Editing a minibinder against a DUF4286 protein

The target is the DUF4286 domain-containing protein from Bergeyella zoohelcum.

Target sequence: MAILSVSFHATPEKIEDWKVYLQGSVMPWAKNFCGEKRVLLSEIETEVVAEGKNYNLLLFFDNATLRNHFFDEKIALLIKDITATFGNEVMVFPSKLNQI

Starting binder: DDDEEDEEEEIELIIILIEFIAELMSFFFSFFRRKNGKISDDDRREVIREFERILRRFVRKNRNNGILSDKLEKLLEELMKALLKKVFKKLKRQ

Predicted complex (target, then binder):
């Protein structure tokens, strides 16, 4: 089991547009590639008062080879599309998570 | 594979990592907006100092709860450094 974690931060001005894009574009795309049971989207509550909202997308893969291939080919394209649509109003931070 | 205890521990570690990254990103964006997108060298040092302060707080919190290992602390530090590199790379392109 290999995990890809993608964290997002959307500014207050773009939260509503981001939620539409997240549900309408990112989630169908992720489920189509990984399978519906292999995708988990969460809104992250923090104890610190924060401007904007944080979200996390977890993607589960059978092995690290499949995860790394997806990271190298698909995550870069996702980031490019998000940057073209939202500029600096949404930040994307992907992380490869290994069992420790 | 069917070891429920290992899966629960891994999920707890993932949640800690996600919360940590969310707090770092929240701080940075609040800071970036307050500076109107213009980050001086002194401001960059302040971001590094605050990221390290957040890291130490997470380490204390989770160590007190008995969850944190040396491996997890090193992973938190590596994630912090990776995020710092990413945010400062964005600033250089402005």
């Amino acid at each position: 089991m290999a995990i890809l974690s993608v964290s997002f931060h959307a500014t207050p001005e773009k939260i509503e547009d981001w939620k539409v894009y997240l549900q309408g574009s990112v989630m169908p795309w992720a489920k189509n590639f990984c399978g519906e049971k292999r995708v988990l989207l969460s809104e992250i509550e923090t104890e610190v008062v924060a401007e904007g909202k944080n979200y996390n997308l977890l993607l589960f893969f059978d092995n690290a080879t499949l995860r790394n291939h997806f990271f190298d080919e698909k995550i870069a394209l996702l980031i490019k599309d998000i940057t073209a649509t939202f500029g600096n109003e949404v930040m994307v931070f992907p992380s490869k998570l290994n069992q420790i | 594979d069917d070891d429920e205890e290992d899966e629960e521990e891994e999920i707890e570690l993932i949640i800690i990592l996600i919360e940590f990254i969310a707090e770092l990103m929240s701080f940075f964006f609040s800071f970036f907006r307050r500076k109107n997108g213009k980050i001086s060298d002194d401001d960059r040092r302040e971001v590094i100092r605050e990221f390290e302060r957040i890291l130490r707080r997470f380490v204390r919190k989770n160590r007190n709860n008995g969850i944190l290992s040396d491996k997890l602390e090193k992973l938190l530090e590596e994630l912090m450094k990776a995020l710092l590199k990413k945010v400062f790379k964005k600033l250089k392109r402005q």

Every structure here, and every gain, loss or tie, is a computational estimate rather than a measurement.

Q: Is the K61N+K86A mutant worth pursuing for binding?

A: No, it is predicted to bind worse, so the starting binder remains the reference. Binder K61, in helix 2, forms a salt bridge with target E47, which neutral asparagine gives up. K86, in helix 3, packs on target F93 and hydrogen-bonds to the backbone of V92, whereas alanine only grazes F93. The binder also shifts, rearranging helix 1's contacts. Either loss could be responsible.

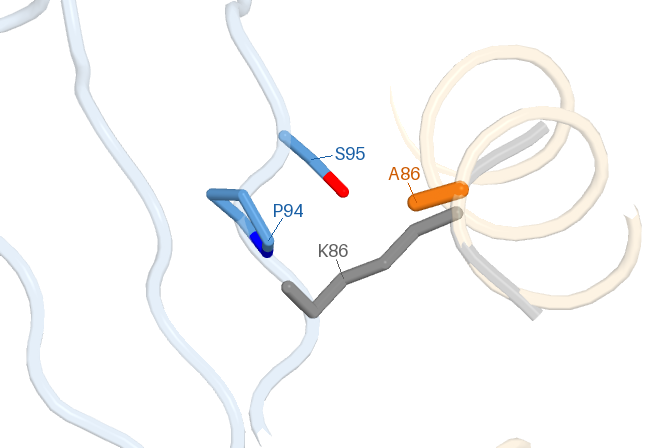
K86A near target P94 and S95, with the old binder overlaid on the new pose, the old side chain gray, the new one orange and target residues blue. The close-ups each come from a single predicted structure, whose polar contacts are dashed; some don't hold up in repeat predictions, and the text doesn't count them.

Q: Would I18F+A22L+Q94L help or hurt the interaction with the target?

A: Hurt, badly, in the prediction, and no reliable binding mode emerges. In helix 1, I18 rests on target I44, N56 and L58, and A22 on I44 and N54. Enlarging both may crowd this strand surface. The binder's terminal Q94 only brushes target N88.

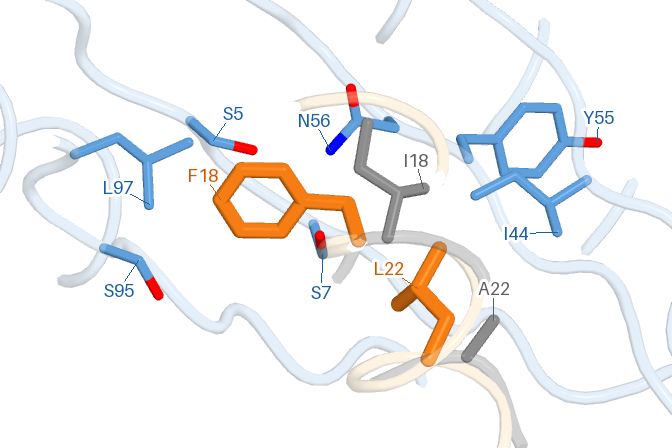
I18F and A22L among target S5, S7, I44, N56 and L97.

Q: Is binding lost with I18L?

A: Yes, predicted binding declines sharply, and the binder cannot be placed with confidence. Leucine matches isoleucine in size and hydrophobicity but branches one carbon farther out. The patch formed by target I44, N56 and L58 therefore seems to select for shape.

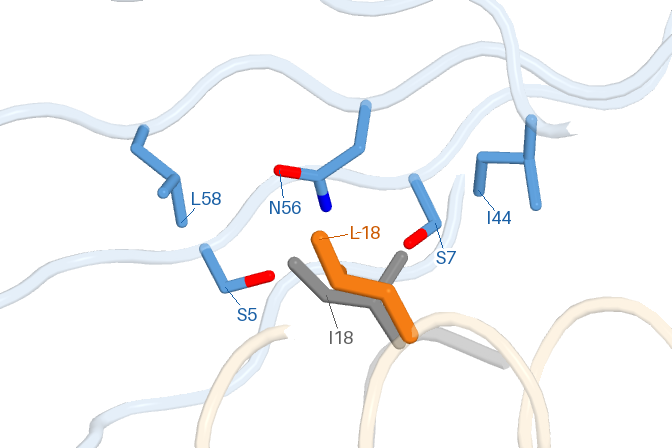
I18L with target S5, S7, I44, N56 and L58.

Q: If K90F were made, would you call the result a stronger or weaker binder?

A: Stronger, by prediction, and this mutant becomes the reference. Late in helix 3, the lysine skims target G87, N88 and V90. Phenylalanine settles against N88 and M91, probably because a broad nonpolar ring covers methionine better than a flexible, charged chain does. Binder L75 also gains contact with target I100.

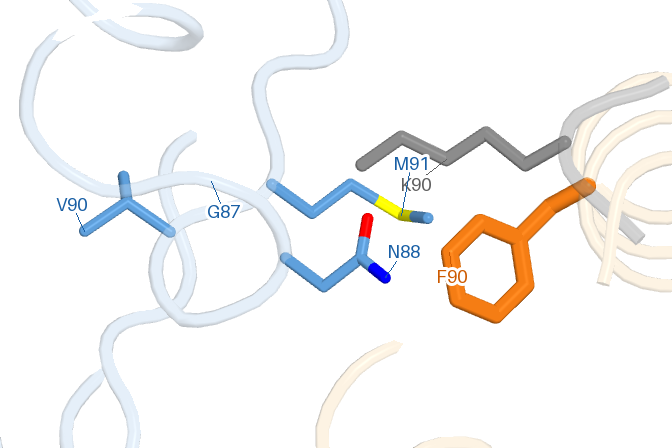
K90F with target G87, N88, V90 and M91.

Q: Does the K86G mutant merit pursuing?

A: No, it is expected to bind far worse, with no dependable placement. Glycine removes the side chain lying against target F93, and its flexible backbone may also weaken helix 3.

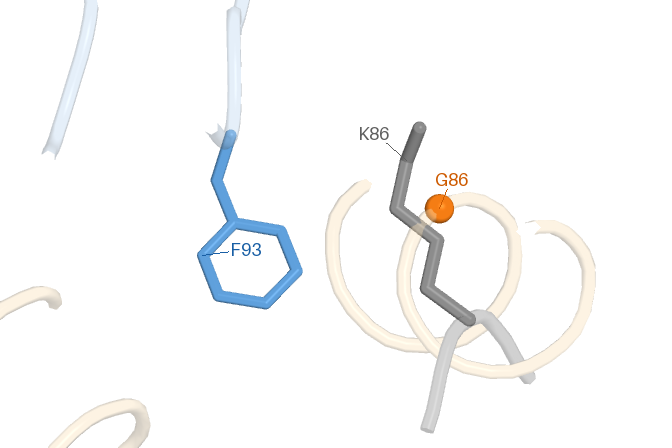
K86G beside target F93.

Q: Would A22Q+F29I help or hurt?

A: Hurt greatly, the modelling says, leaving the complex uncertain. Glutamine may be too long for the spot alanine occupies against target I44 and N54. Farther along helix 1, isoleucine may lack the reach of F29 toward target H9 and M91. The two effects cannot be separated.

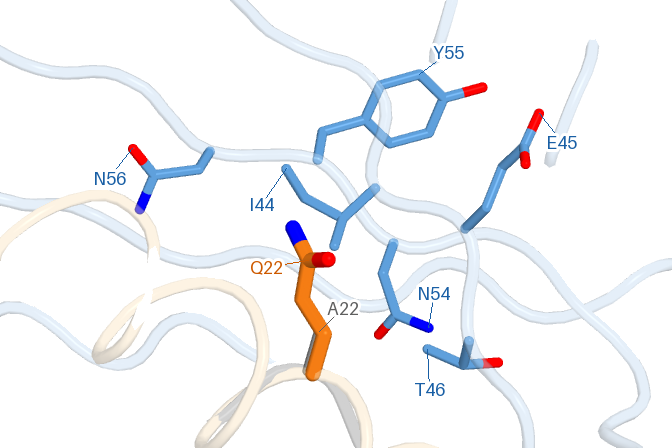
A22Q, overlaid on the reference pose, near target I44, T46, N54 and N56.

Q: Does E23I+F29M+L83K cost binding?

A: Yes, computed binding falls steeply, and no convincing complex forms. Binder E23 packs on target T46 and E47 and, despite the nearby like charge, hydrogen-bonds to the backbone of E47 and V48, which an isoleucine side chain cannot do. F29M replaces the ring on target H9 and M91, while L83K puts a charge where leucine meets target F93. Blame cannot be assigned from this mutant alone.

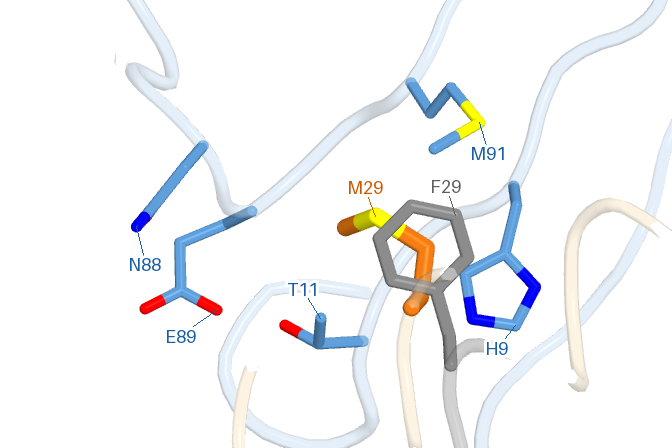
F29M with target H9, T11, N88 and M91.

Q: Would A22V+K61E+K86Y make a stronger or weaker binder?

A: Much weaker, as modelled, with its position unresolved. Valine adds bulk against target I44 and N54, and tyrosine brings a large ring to target F93. K61E turns the salt-bridge partner of target E47 into a like charge. Any of these could disrupt the fit.

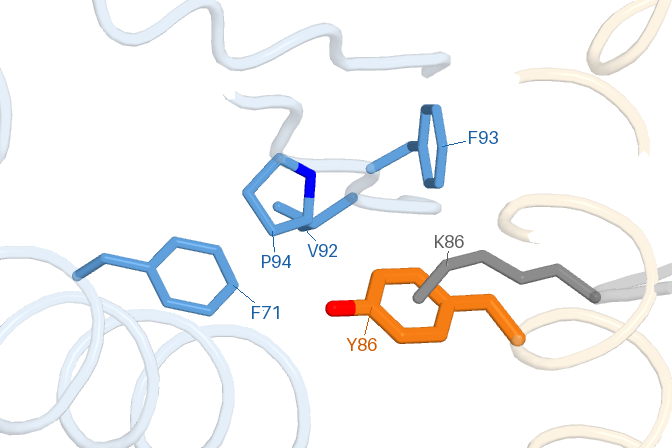
K86Y with target F71, V92, F93 and P94.

Q: Is I21T+K86H worth pursuing?

A: Yes, it is predicted to bind better, and both edits enter the reference. In helix 1, the smaller threonine keeps isoleucine's contact with target F93. Where the reference's lysine only packs on F93, histidine also reaches M91 and hydrogen-bonds to the backbone of V92. A compact ring with a hydrogen-bond donor plausibly suits this exposed strand, though T21 may share the credit.

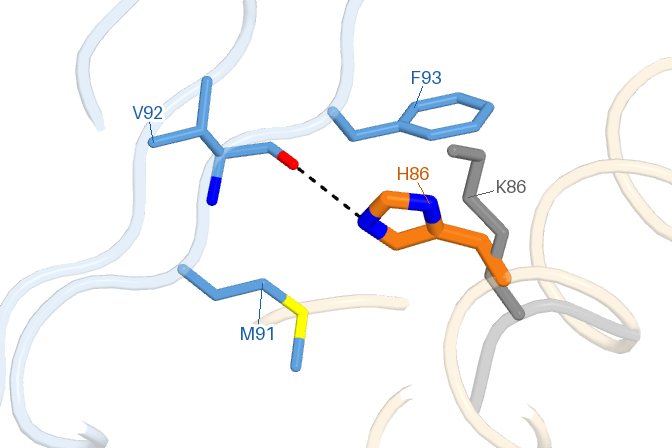
K86H with target M91, V92 and F93.

Q: Would F28M+Q94S help or hurt the interaction?

A: Hurt, according to the prediction. Neither residue at binder position 28 holds a steady contact with the target, and S94 hydrogen-bonds to target N88 just as Q94 now does. The contacts do not explain the decline.

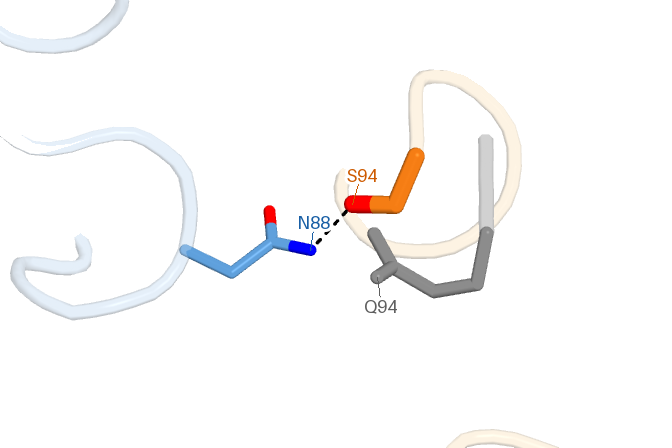
Q94S beside target N88.

Q: Is binding lost with L83N?

A: Yes, the predicted loss is large, and no trustworthy arrangement remains. Leucine in helix 3 offers target F93 a nonpolar surface, while asparagine offers a polar amide that is costly to bury. This single edit suggests that F93 needs a hydrophobic partner here.

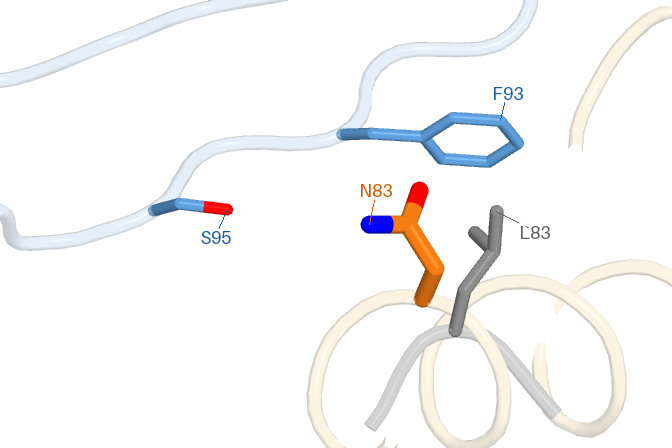
L83N with target F93 and S95.

Q: With E10D+K71I+L83V, would you call the binder stronger or weaker?

A: Far weaker, by computation. Binder position 10 goes from brushing target I3 and Q99 to brushing Q99 alone. I71 still meets target I100, and V83 still meets F93. However, binder M25 loses target H9, and binder V87 loses M91. The shorter valine at 83 may unsettle neighboring packing, but its effect is not isolated.

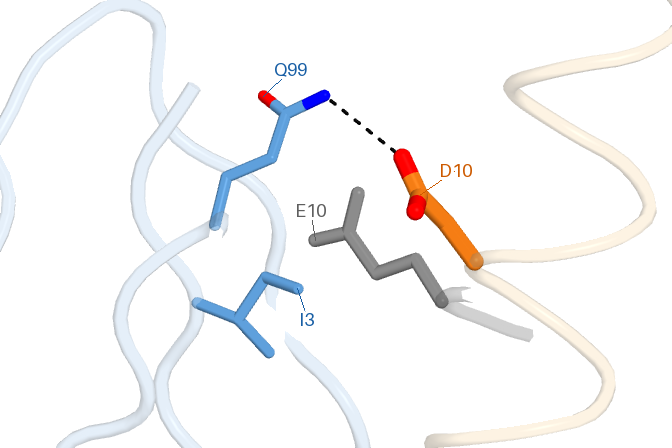
E10D with target I3 and Q99.

Q: Is the D6H+R33N+L72K mutant one to pursue?

A: No, it is expected to bind much worse, and its placement is doubtful. Binder R33, in helix 1, forms salt bridges with target E13 and E51, which a short, neutral asparagine cannot replace. Binder D6 and L72 have no lasting target contacts, though a charge at 72 could disturb the binder's own fold.

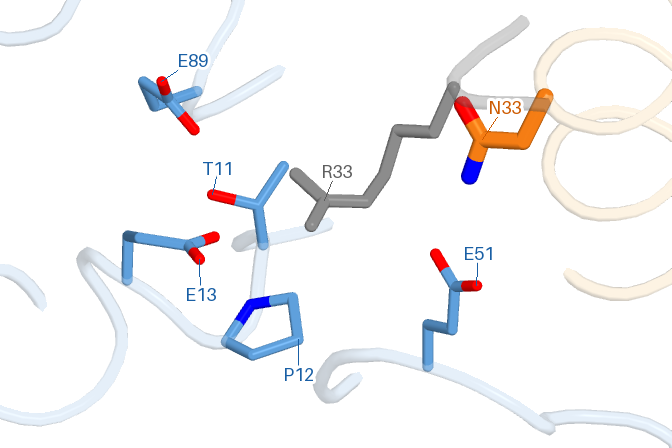
R33N with target T11, P12, E13 and E51.

Q: Would I18Q+S26V+R57S help or hurt?

A: Hurt severely, in the model, with no clear binding mode. Glutamine makes the shape-sensitive position 18 polar. Valine removes the hydroxyl with which binder S26 hydrogen-bonds to target N54, and serine removes the charge pairing binder R57 with target E47. Each is a plausible cause.

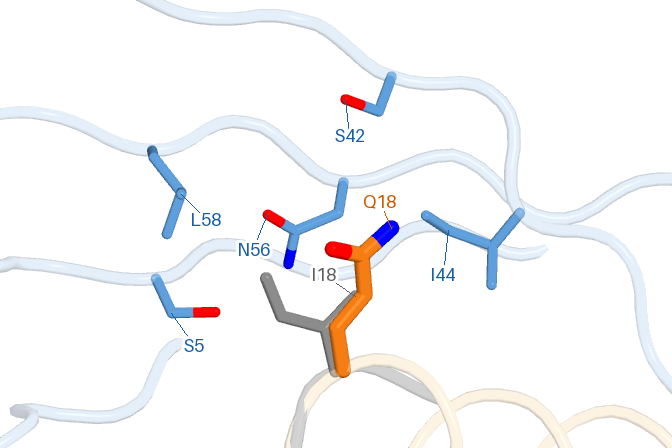
I18Q, overlaid on the reference pose, near target I44, N56 and L58.

Q: Does binding suffer with M25L+I54V?

A: Yes, predicted binding declines. From helix 1, M25 spreads across target S7, F8, H9, M91 and F93, while leucine retains only M91. Binder F29 gains target N88, but binder I14 loses I3. Binder position 54 has no steady target contact either way, so the loss of methionine's long, flexible reach is the likelier cause.

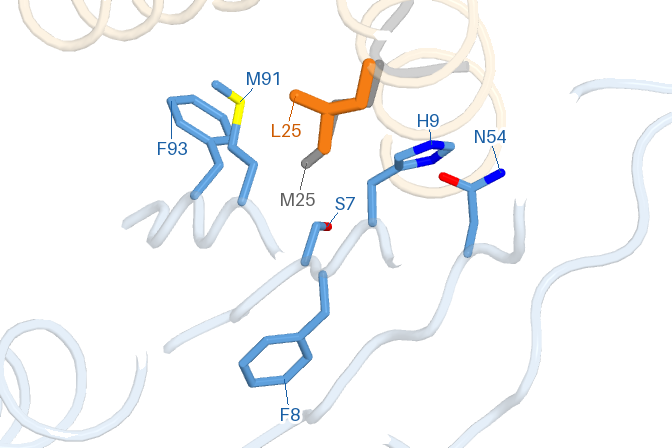
M25L with target S7, F8, H9, M91 and F93.

Q: If E19V+K71V+A82E were made, would the binder be stronger or weaker?

A: Stronger, as predicted, and all three edits join the reference. V19 lightly touches target I44, E45 and T46, where glutamate grazed only I44. V71 keeps the contact with target I100, and E82 the one with F93, while binder E23 loses its backbone hydrogen bonds to target E47 and V48. The contacts leave the gain unexplained, although less negative charge near target E45 might help.

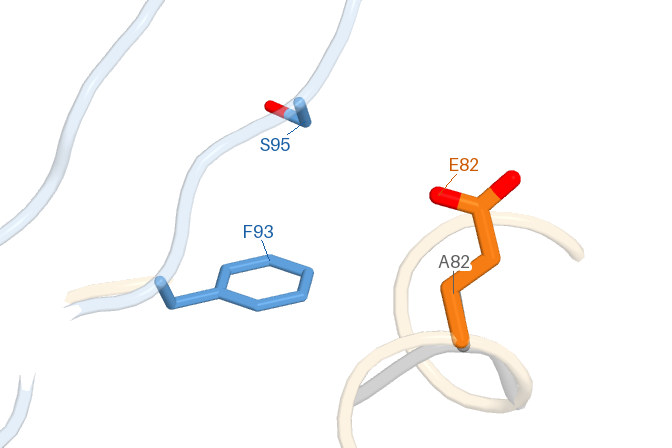
A82E with target F93 and S95.

Q: Is L17F+R33W+L83A worth pursuing for binding?

A: No, it is computed to bind far worse, without a credible docked structure. Tryptophan cannot reproduce R33's salt bridges to target E13 and E51, and alanine removes most of the side chain covering target F93. L17F also enlarges a residue that just brushes target L97. The individual costs are unknown.

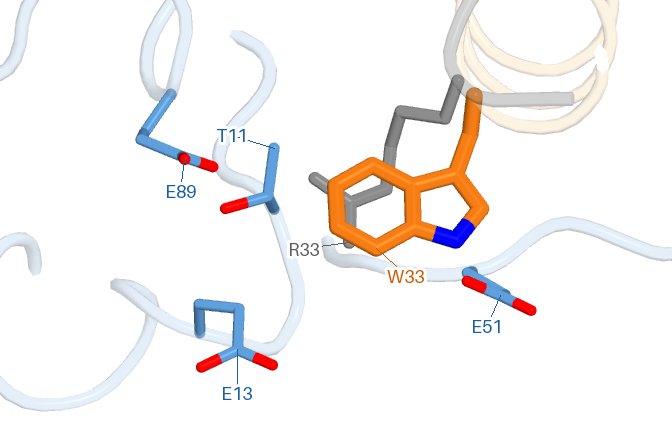
R33W with target T11, E13, E51 and E89.

Q: Would E10T+F29M+V59L help or hurt the interaction?

A: Help, the prediction says, making this mutant the reference. T10 gives up glutamate's contact with target Q99, and binder position 59 still has no steady partner on the target. M29 packs on target H9 and M91 as phenylalanine did, and binder F32 gains target N88. No edit can claim the gain alone, but methionine is tolerated at 29, pointing suspicion at its companions in E23I+F29M+L83K.

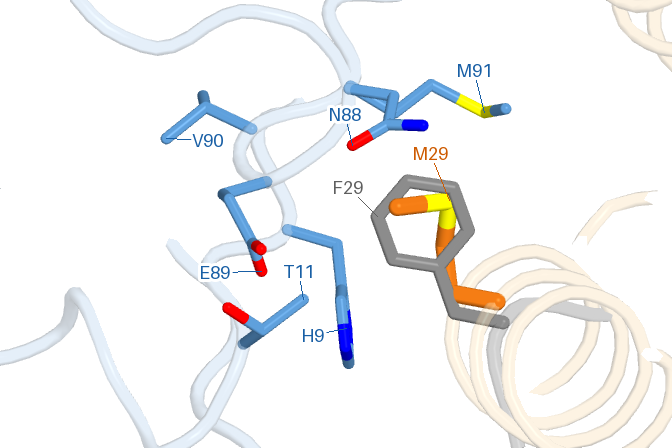
F29M with target H9, T11, N88, V90 and M91.

Q: Is binding lost with S30K+E78Q?

A: No, predicted binding is about the same, and the reference stands. K30 reaches target E51, which serine did not, but forms no salt bridge. Binder position 78 makes no lasting target contact before or after. An added contact need not bring a gain.

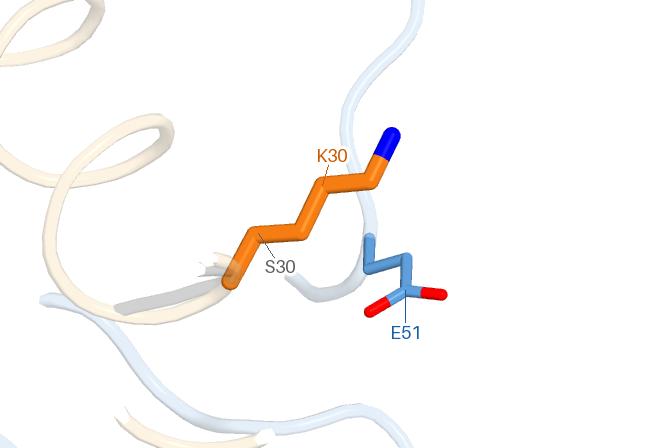
S30K beside target E51.

The best design carries E10T+E19V+I21T+F29M+V59L+K71V+A82E+K86H+K90F. It is predicted to bind far better than the starting binder, with a confidently modelled interface.

Final binder: DDDEEDEEETIELIIILIVFTAELMSFFMSFFRRKNGKISDDDRREVIREFERILRRFLRKNRNNGILSDVLEKLLEELMKELLKHVFKFLKRQ

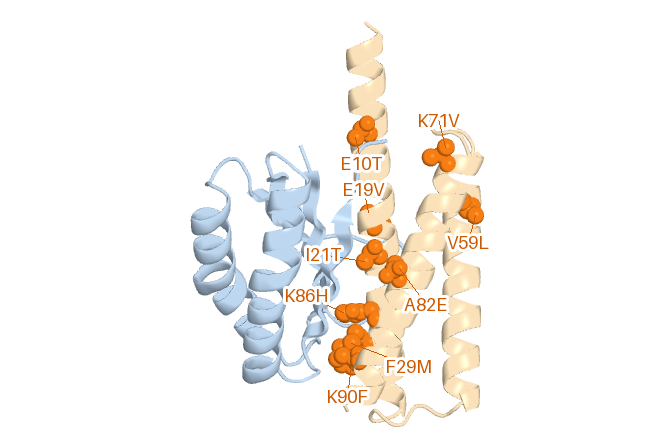
The final complex, with the target pale blue, the binder pale orange and the changed side chains as orange spheres.

The predictions favor a binder that covers the target's strands with closely fitted side chains from helices 1 and 3. Around target M91 and F93, they favor methionine at binder position 25, leucine at 83, histidine at 86 and phenylalanine at 90, with methionine or phenylalanine at 29. Against target I44, N54, N56 and L58, they favor isoleucine at 18, a small alanine at 22 and a hydrogen-bonding serine at 26. Positive charges at binder positions 33 and 61 complement target E13, E51 and E47.

The clearest things to avoid, each tested alone, are leucine at binder position 18, asparagine at 83 and glycine at 86. The predictions also caution against enlarging 22, shortening 25 or 83, and removing those positive charges, though that evidence comes from combined edits.